# Editing a minibinder against 6-carboxy-5,6,7,8-tetrahydropterin synthase

The target is 6-carboxy-5,6,7,8-tetrahydropterin synthase.

Target sequence: MEMITCTRRVQFCAGHRVLRHEGKCAHPHGHNYVALFTATTDALDDVGRVIDFSVLKDKLGGWIEKNWDHGFIYFDEDEDMRNIFTEGAIDRWKAFAMPSNPTAENMAHFLLHEVAPFVLAGSGVKVIEVRLWETENCYATARLESCGLIPVE

Starting binder: MLTYENMTDKQREQYVALKIFMAYLVKKYGWTIDEAEDLALQMIIEAGDEDIHFTLEEVDEAMN

Co-folded model of the target and the binder:
Amino acid sequence: MEMITCTRRVQFCAGHRVLRHEGKCAHPHGHNYVALFTATTDALDDVGRVIDFSVLKDKLGGWIEKNWDHGFIYFDEDEDMRNIFTEGAIDRWKAFAMPSNPTAENMAHFLLHEVAPFVLAGSGVKVIEVRLWETENCYATARLESCGLIPVE
Amino acid sequence: MLTYENMTDKQREQYVALKIFMAYLVKKYGWTIDEAEDLALQMIIEAGDEDIHFTLEEVDEAMN
Repeated sequence: MEMITCTRRVQFCAGHRVLRHEGKCAHPHGHNYVALFTATTDALDDVGRVIDFSVLKDKLGGWIEKNWDHGFIYFDEDEDMRNIFTEGAIDRWKAFAMPSNPTAENMAHFLLHEVAPFVLAGSGVKVIEVRLWETENCYATARLESCGLIPVE
Repeated sequence: MLTYENMTDKQREQYVALKIFMAYLVKKYGWTIDEAEDLALQMIIEAGDEDIHFTLEEVDEAMN
């Protein structure tokens, strides 16, 4: 059975710190990320689209612009980061606490399972894959298990 | 006047990494937001294309 998808690219810049073994932390680091959101629908719209690409930009890109872009991403169990960001009301410097270490893998997972369903609720459109480039050479991919029959090309 | 809008891609990476540094100076050492940001921007200009590396322990040592 053919599945028709479309993909929207969203670029953003964010800093992050990963909590390592025994509470040791890596140096803070910044990346110019590229997220590729692959979406599908059960029925194309009346002009033959999965969804208008501008809607994907507005909803997925809008969430990233508000929460991650130009910001700092940390694991909510990283006590040093929590102490620095949660008790200092520093509205000027955007920070986002993730429920897991903010590796590219976990960030892609979070976008796929938490963000996309939230911002696309009621649209009839589902993101089935997020590919997150951390550098021009490195990416991580999160993909819905129900879409494991997608042909490998 | 280096701003986020006129930064290079590398400078933006450096800047977002330095947010923890700026927040730490404000929170622990009572700096103003503007003072912390001015120092971070100076560090970015002086670093050029190099990564900026620090630990919170190194910041504490420099302040003591």

All structures here are modelled, and all effects on binding are predicted from them rather than measured.

## Variant 1

Problem: The starting binder, the first template, receives alanine 17 to leucine, alanine 23 to glycine and alanine 36 to isoleucine. Ala17 touches target His29, Ala23 touches target Phe85 and Trp93, and Ala36 grazes that tryptophan. What is the effect?

Solution: A large predicted loss. The binder cannot be placed reliably, so its new contacts are unknown. Leucine may crowd the interface and glycine may loosen the first helix, but no single edit can be blamed.

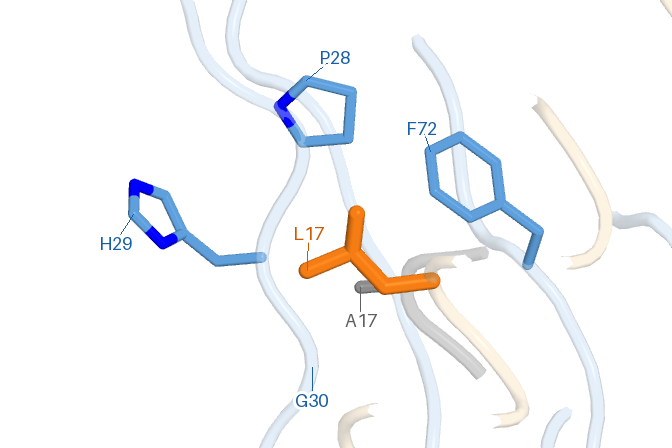
Alanine 17 to leucine, with the old side chain gray, the new one orange, and target Pro28, His29, Gly30 and Phe72 blue. Only one of the repeated predictions is pictured each time, with dashes for its possible hydrogen bonds; some don't hold up in repeat predictions, and the text doesn't count them.

## Variant 2

Problem: Binder Tyr4 sits in a loop against target His70. How does tyrosine 4 to aspartate fare?

Solution: The predicted effect is negative. Asp4 hydrogen-bonds to the histidine, while binder Asp9 stops packing against target Asn32. A negative charge may be unwelcome near target Asp69.

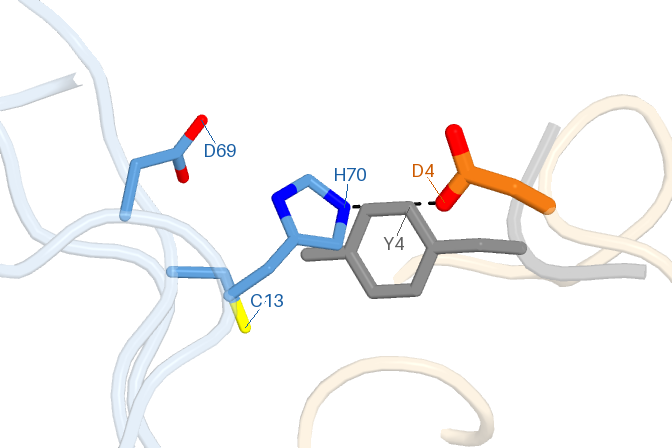
Tyrosine 4 to aspartate, with target Cys13, Asp69 and His70.

## Variant 3

Problem: Binder Ala17, in the first helix, touches target His29. In the second helix, Ile33 rests on target Arg92 and Trp93, and binder Asp38 makes no lasting contact. What follows from alanine 17 to serine, isoleucine 33 to glutamate and aspartate 38 to asparagine?

Solution: A predicted gain, and this variant becomes the template. Ser17 keeps the histidine contact, and Asn38 stays off the interface. Glu33 retains its packing and adds a salt bridge to target Arg92, a plausible source of the gain, though the edits are not tested separately.

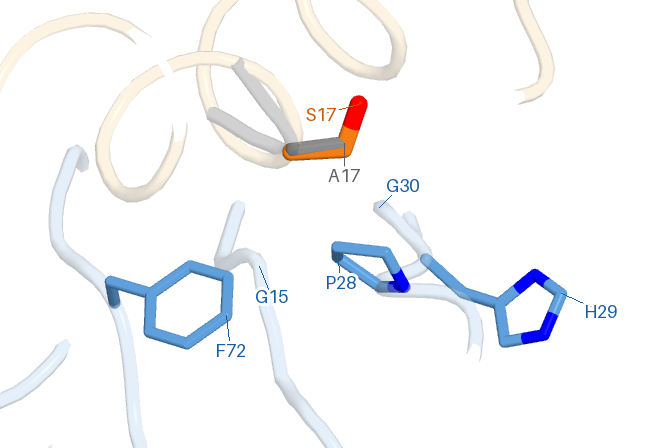
Alanine 17 to serine, with target Pro28, His29 and Gly30.

## Variant 4

Problem: Met22, in the binder's first helix, lies against target Trp93. What does methionine 22 to aspartate do?

Solution: The predicted loss is large. Asp22 still touches the tryptophan, but a short, charged side chain is probably a poor replacement for flexible, nonpolar methionine against an aromatic ring. Binder Thr55 and Leu56 also lose contacts.

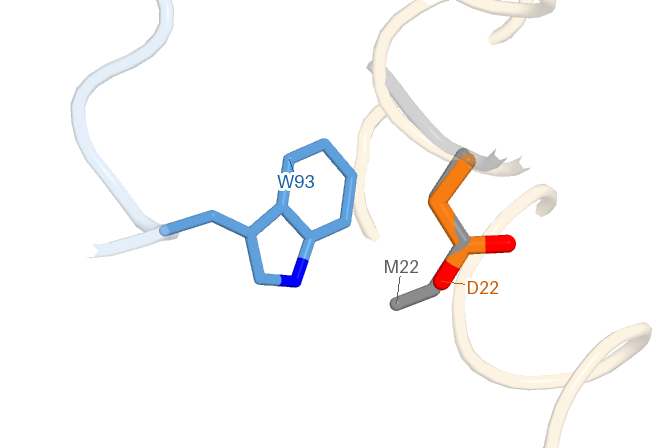
Methionine 22 to aspartate, beside target Trp93.

## Variant 5

Problem: Binder Lys19, in the first helix, hydrogen-bonds to the backbone of target His70 and touches target Gly71 and Trp93. What comes of lysine 19 to isoleucine?

Solution: A large predicted gain makes this the new template. Ile19 gives up the hydrogen bond but nestles among target Gly71, Phe72, Phe85 and Trp93. Binder Tyr15 also gains packing and a hydrogen bond with that tryptophan. This aromatic patch likely prefers a hydrocarbon to a charge that must shed water.

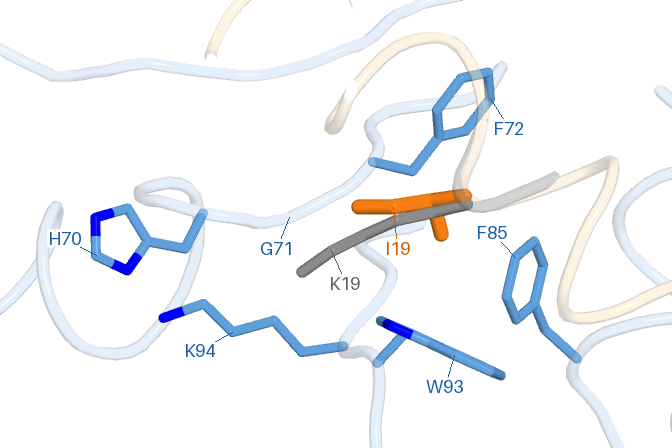
Lysine 19 to isoleucine, with target His70, Phe72, Phe85 and Trp93.

## Variant 6

Problem: The edits are alanine 23 to phenylalanine, glutamate 33 to valine and leucine 56 to tyrosine, one in each binder helix. Ala23 touches target Phe85 and Ile90, Glu33 engages target Asp91, Arg92 and Trp93, and Leu56 meets target Asp80. How does the combination compare?

Solution: It brings a predicted loss. Phe23 additionally reaches target Ile84 and Trp93, and Tyr56 shifts to that isoleucine, but Val33 lacks glutamate's salt bridge and hydrogen bonds. Lost polar contacts or added bulk could be responsible.

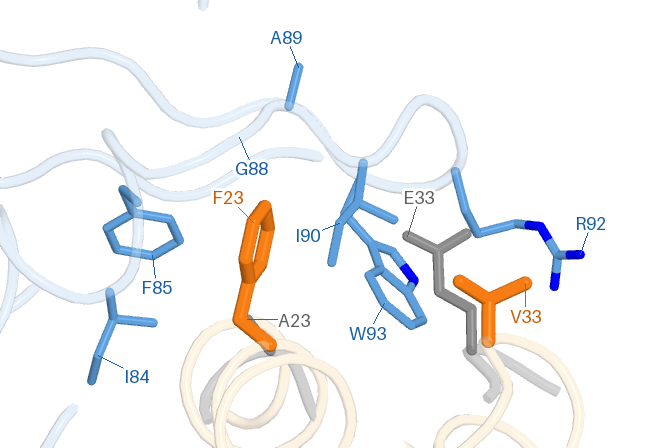
Glutamate 33 to valine and alanine 23 to phenylalanine, with target Phe85, Ile90, Arg92 and Trp93.

## Variant 7

Problem: Tyr15, in the binder's first helix, both leans on and hydrogen-bonds to target Trp93. What happens with tyrosine 15 to glutamine?

Solution: The result is a predicted loss. Gln15 finds no lasting partner, and binder Glu33 loses its hydrogen bonds to the target backbone. Tyrosine's ring and reach may help hold the target's tryptophan-bearing loop in place.

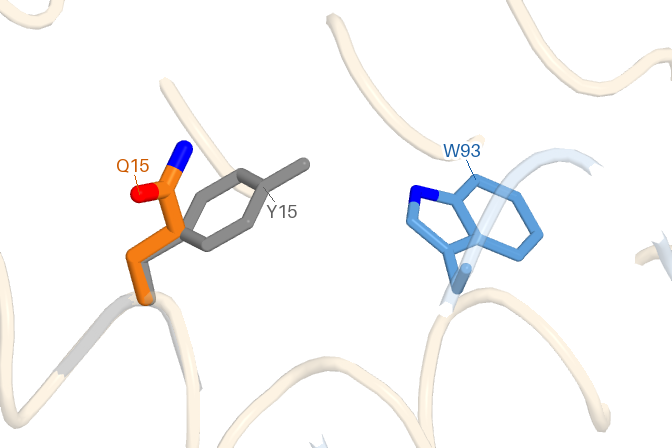
Tyrosine 15 to glutamine, with target Trp93.

## Variant 8

Problem: Binder Asp34, in the second helix, forms a salt bridge with target Arg92. What is the effect of aspartate 34 to histidine?

Solution: Predicted binding is essentially unchanged, and the template stays. His34 makes no stable contact, and binder Glu33 also loses its bridge to the arginine. These pairings may be worth little because water competes for the charges.

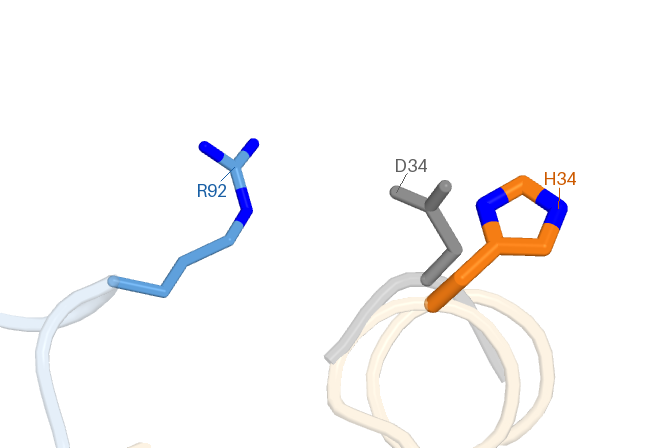
Aspartate 34 to histidine, with target Arg92.

## Variant 9

Problem: Along the binder's first helix, Asp9 makes a backbone hydrogen bond to target Asn32, Ile19 occupies the aromatic patch, and Tyr24 touches target Ile84. What do aspartate 9 to threonine, isoleucine 19 to arginine and tyrosine 24 to methionine do together?

Solution: The predicted effect is strongly negative. Thr9 and Met24 keep their partners. Arg19 hydrogen-bonds to the backbone of target His70 and Lys94 but leaves target Gly71 and Phe85, and binder Tyr15 loses target Trp93. Restoring a charge at position 19 is the likeliest cause, in line with variant 5, although the other edits may contribute.

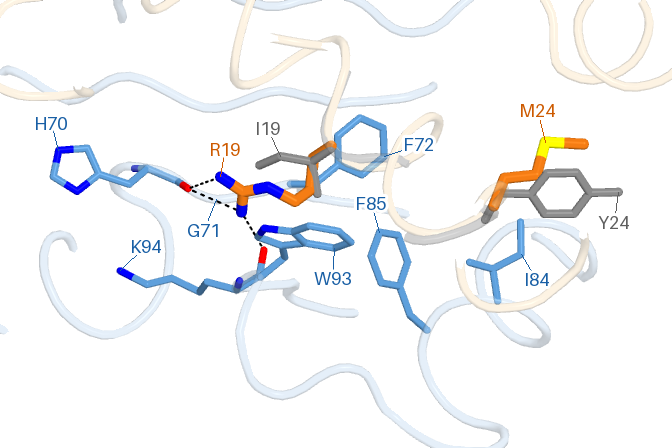
Isoleucine 19 to arginine and tyrosine 24 to methionine, with target His70, Phe72, Ile84, Phe85 and Trp93.

## Variant 10

Problem: Lys27, late in the binder's first helix, hydrogen-bonds to the backbone of target Asn83 and Thr86 and touches target Ala89. How does lysine 27 to arginine fare?

Solution: The predicted effect is neutral, so lysine stays. Arg27 bonds to the backbone of target Asn83 and Ile84 and lies against target Ile84, Ala89 and Ile90. Either long, positive side chain seems able to reach backbone oxygens here.

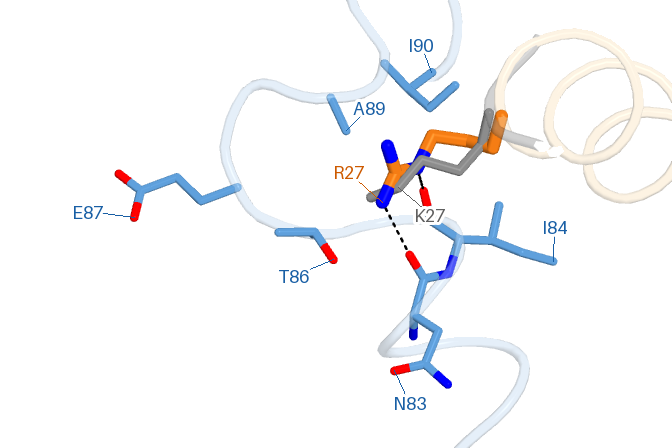
Lysine 27 to arginine, with target Asn83, Ile84, Thr86, Ala89 and Ile90.

## Variant 11

Problem: Glu37, in the binder's second helix, makes a salt bridge to target Arg92. What follows from glutamate 37 to tyrosine?

Solution: A loss is predicted. Tyr37 rests against the arginine without pairing with its charge, and binder Tyr15 no longer packs against target Trp93. An acid may matter more here than at position 34.

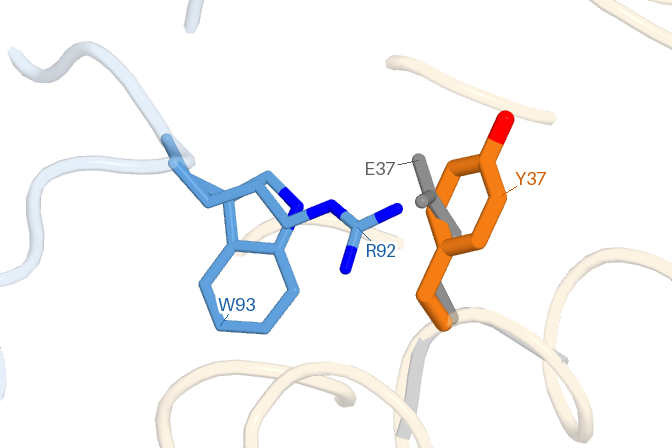
Glutamate 37 to tyrosine, with target Arg92 and Trp93.

## Variant 12

Problem: The template's Asp34 still pairs with target Arg92. What does aspartate 34 to threonine do?

Solution: There is no clear predicted change, and the edit is not kept. Thr34 hydrogen-bonds to the arginine, again suggesting that this position needs no charge.

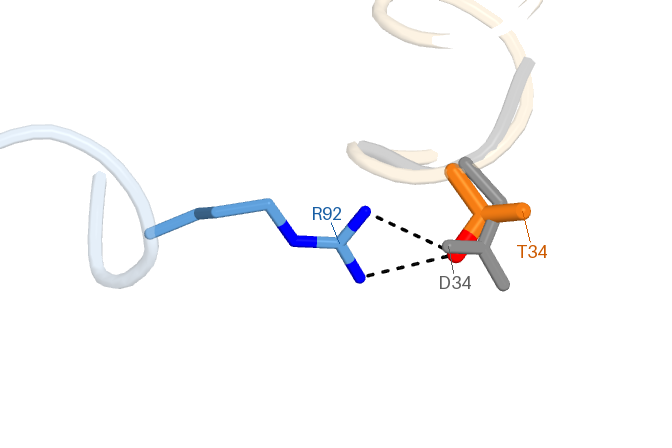
Aspartate 34 to threonine, with target Arg92.

## Variant 13

Problem: Aspartate 34 to glutamate lengthens the same binder acid that bridges to target Arg92. What is the effect?

Solution: Predicted binding stays about level, leaving the template as it is. Glu34 only brushes the arginine, and binder Glu33 loses its salt bridge. That bridge appears dispensable too, which makes it a less certain explanation for variant 3.

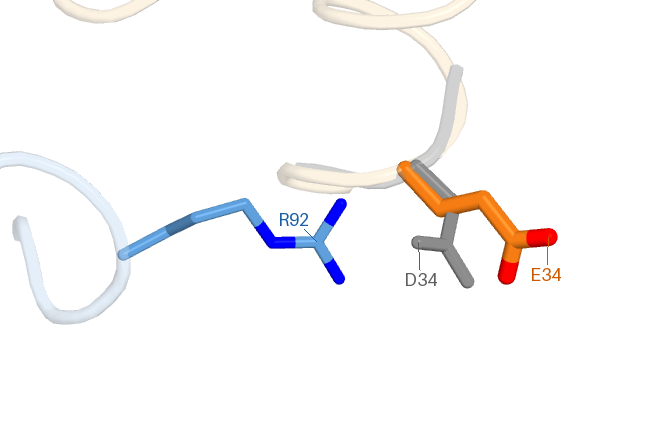
Aspartate 34 to glutamate, with target Arg92.

## Variant 14

Problem: Binder Val26, in the first helix, touches target Ile90 and Trp93. How does valine 26 to phenylalanine compare?

Solution: Neither a gain nor a loss is predicted, and valine remains. Phe26 keeps the isoleucine contact but leaves the tryptophan. Neighboring contacts shift as well, perhaps balancing out.

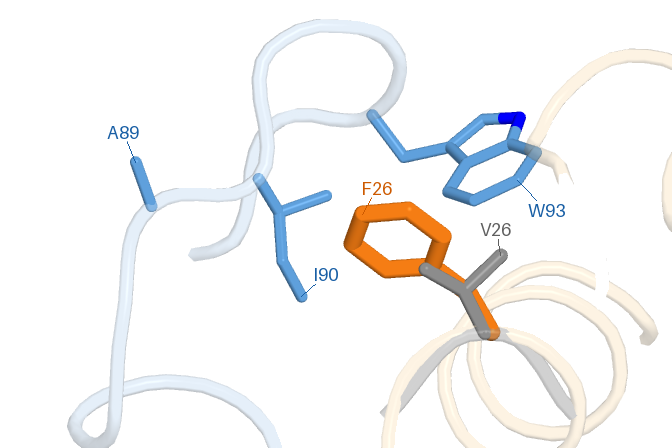
Valine 26 to phenylalanine, with target Ala89, Ile90 and Trp93.

## Variant 15

Problem: Glu13, in the binder's first helix, lies along target Gly30, His31 and Asn32, hydrogen-bonding to the asparagine's backbone and side chain. What comes of glutamate 13 to leucine?

Solution: The edit has a negative predicted effect. Leu13 still touches target Gly30 and His31 but cannot make those hydrogen bonds. This target strand probably needs a polar partner as well as packing.

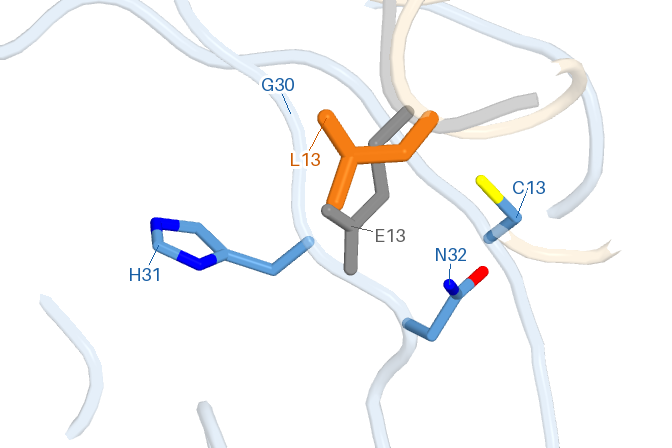
Glutamate 13 to leucine, with target Gly30, His31 and Asn32.

## Variant 16

Problem: The binder's loop residue Tyr4 rests on target His70. What happens with tyrosine 4 to threonine?

Solution: The prediction hardly moves, so the template stands. Thr4 has no lasting contact, while binder Arg12 settles against target Cys13 and His70. The ring seems expendable, suggesting that variant 2, on an earlier template, suffers from the aspartate itself.

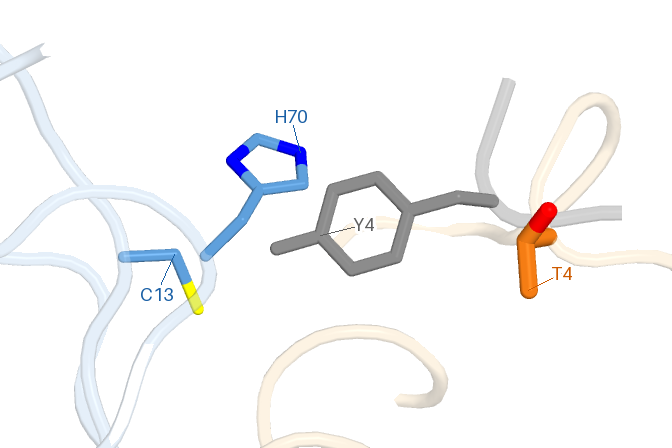
Tyrosine 4 to threonine, with target Cys13 and His70.

## Variant 17

Problem: Ile20, within the binder's first helix, sits among target Pro28, Phe72, Met81 and Phe85. What is the effect of isoleucine 20 to proline?

Solution: The predicted effect is positive, and the edit joins the template. Pro20 keeps the same partners, binder Lys27 and Leu56 now reach target Ile84, and binder His53 meets target His27. Proline usually strains a helix, but its compact ring or a slight bend may allow a closer fit. The contacts do not settle the reason.

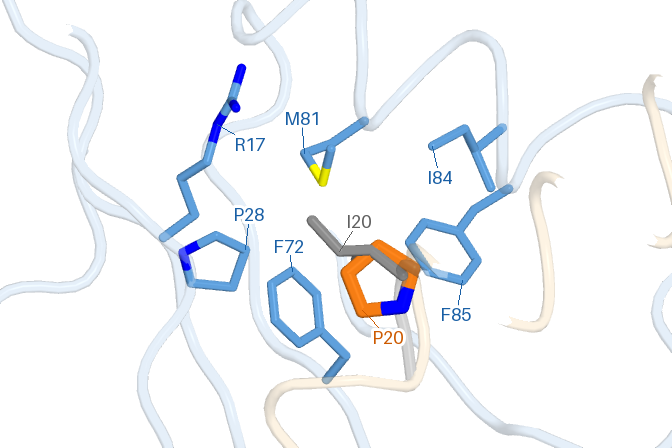
Isoleucine 20 to proline, with target Pro28, Phe72, Met81 and Phe85.

## What the target wants

Variant 17 is the best design, with a large predicted gain over the start and a confidently modelled interface. It carries Ser17, Ile19, Pro20, Glu33 and Asn38 from the retained edits.

Final binder: MLTYENMTDKQREQYVSLIPFMAYLVKKYGWTEDEAENLALQMIIEAGDEDIHFTLEEVDEAMN

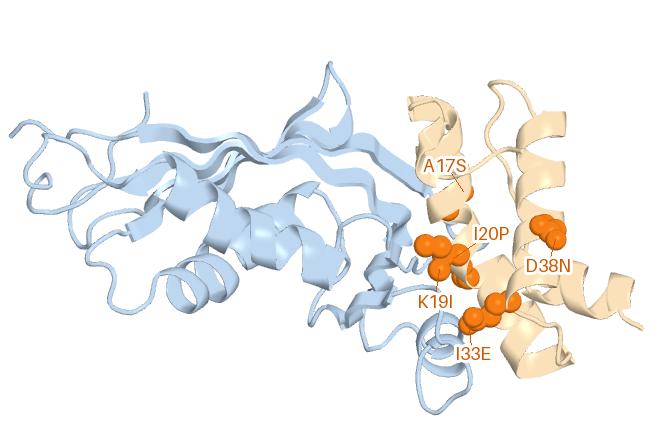
The final complex, with the target pale blue, the binder pale orange and side chains that differ from the start as orange spheres.

The predictions favor a nonpolar face on the binder's first helix against target Phe72, Met81, Phe85 and Trp93. Binder Ile19, Pro20 and Met22 supply it, supported by the ring and hydrogen bond of Tyr15. On either side they favor acids: binder Glu13 to hydrogen-bond with target Asn32, and binder Glu37, perhaps with Glu33, to engage target Arg92.

Other binder positions are more forgiving. Position 34 accepts varied polar residues, 27 lysine or arginine, 26 valine or phenylalanine, and 4 tyrosine or threonine.

The predictions argue against a positive charge at binder position 19, aspartate at 4 or 22, and removing the polar contacts at 13, 15 or 37. Keeping position 17 small and Ala23 intact also looks prudent, though that evidence comes only from combined edits.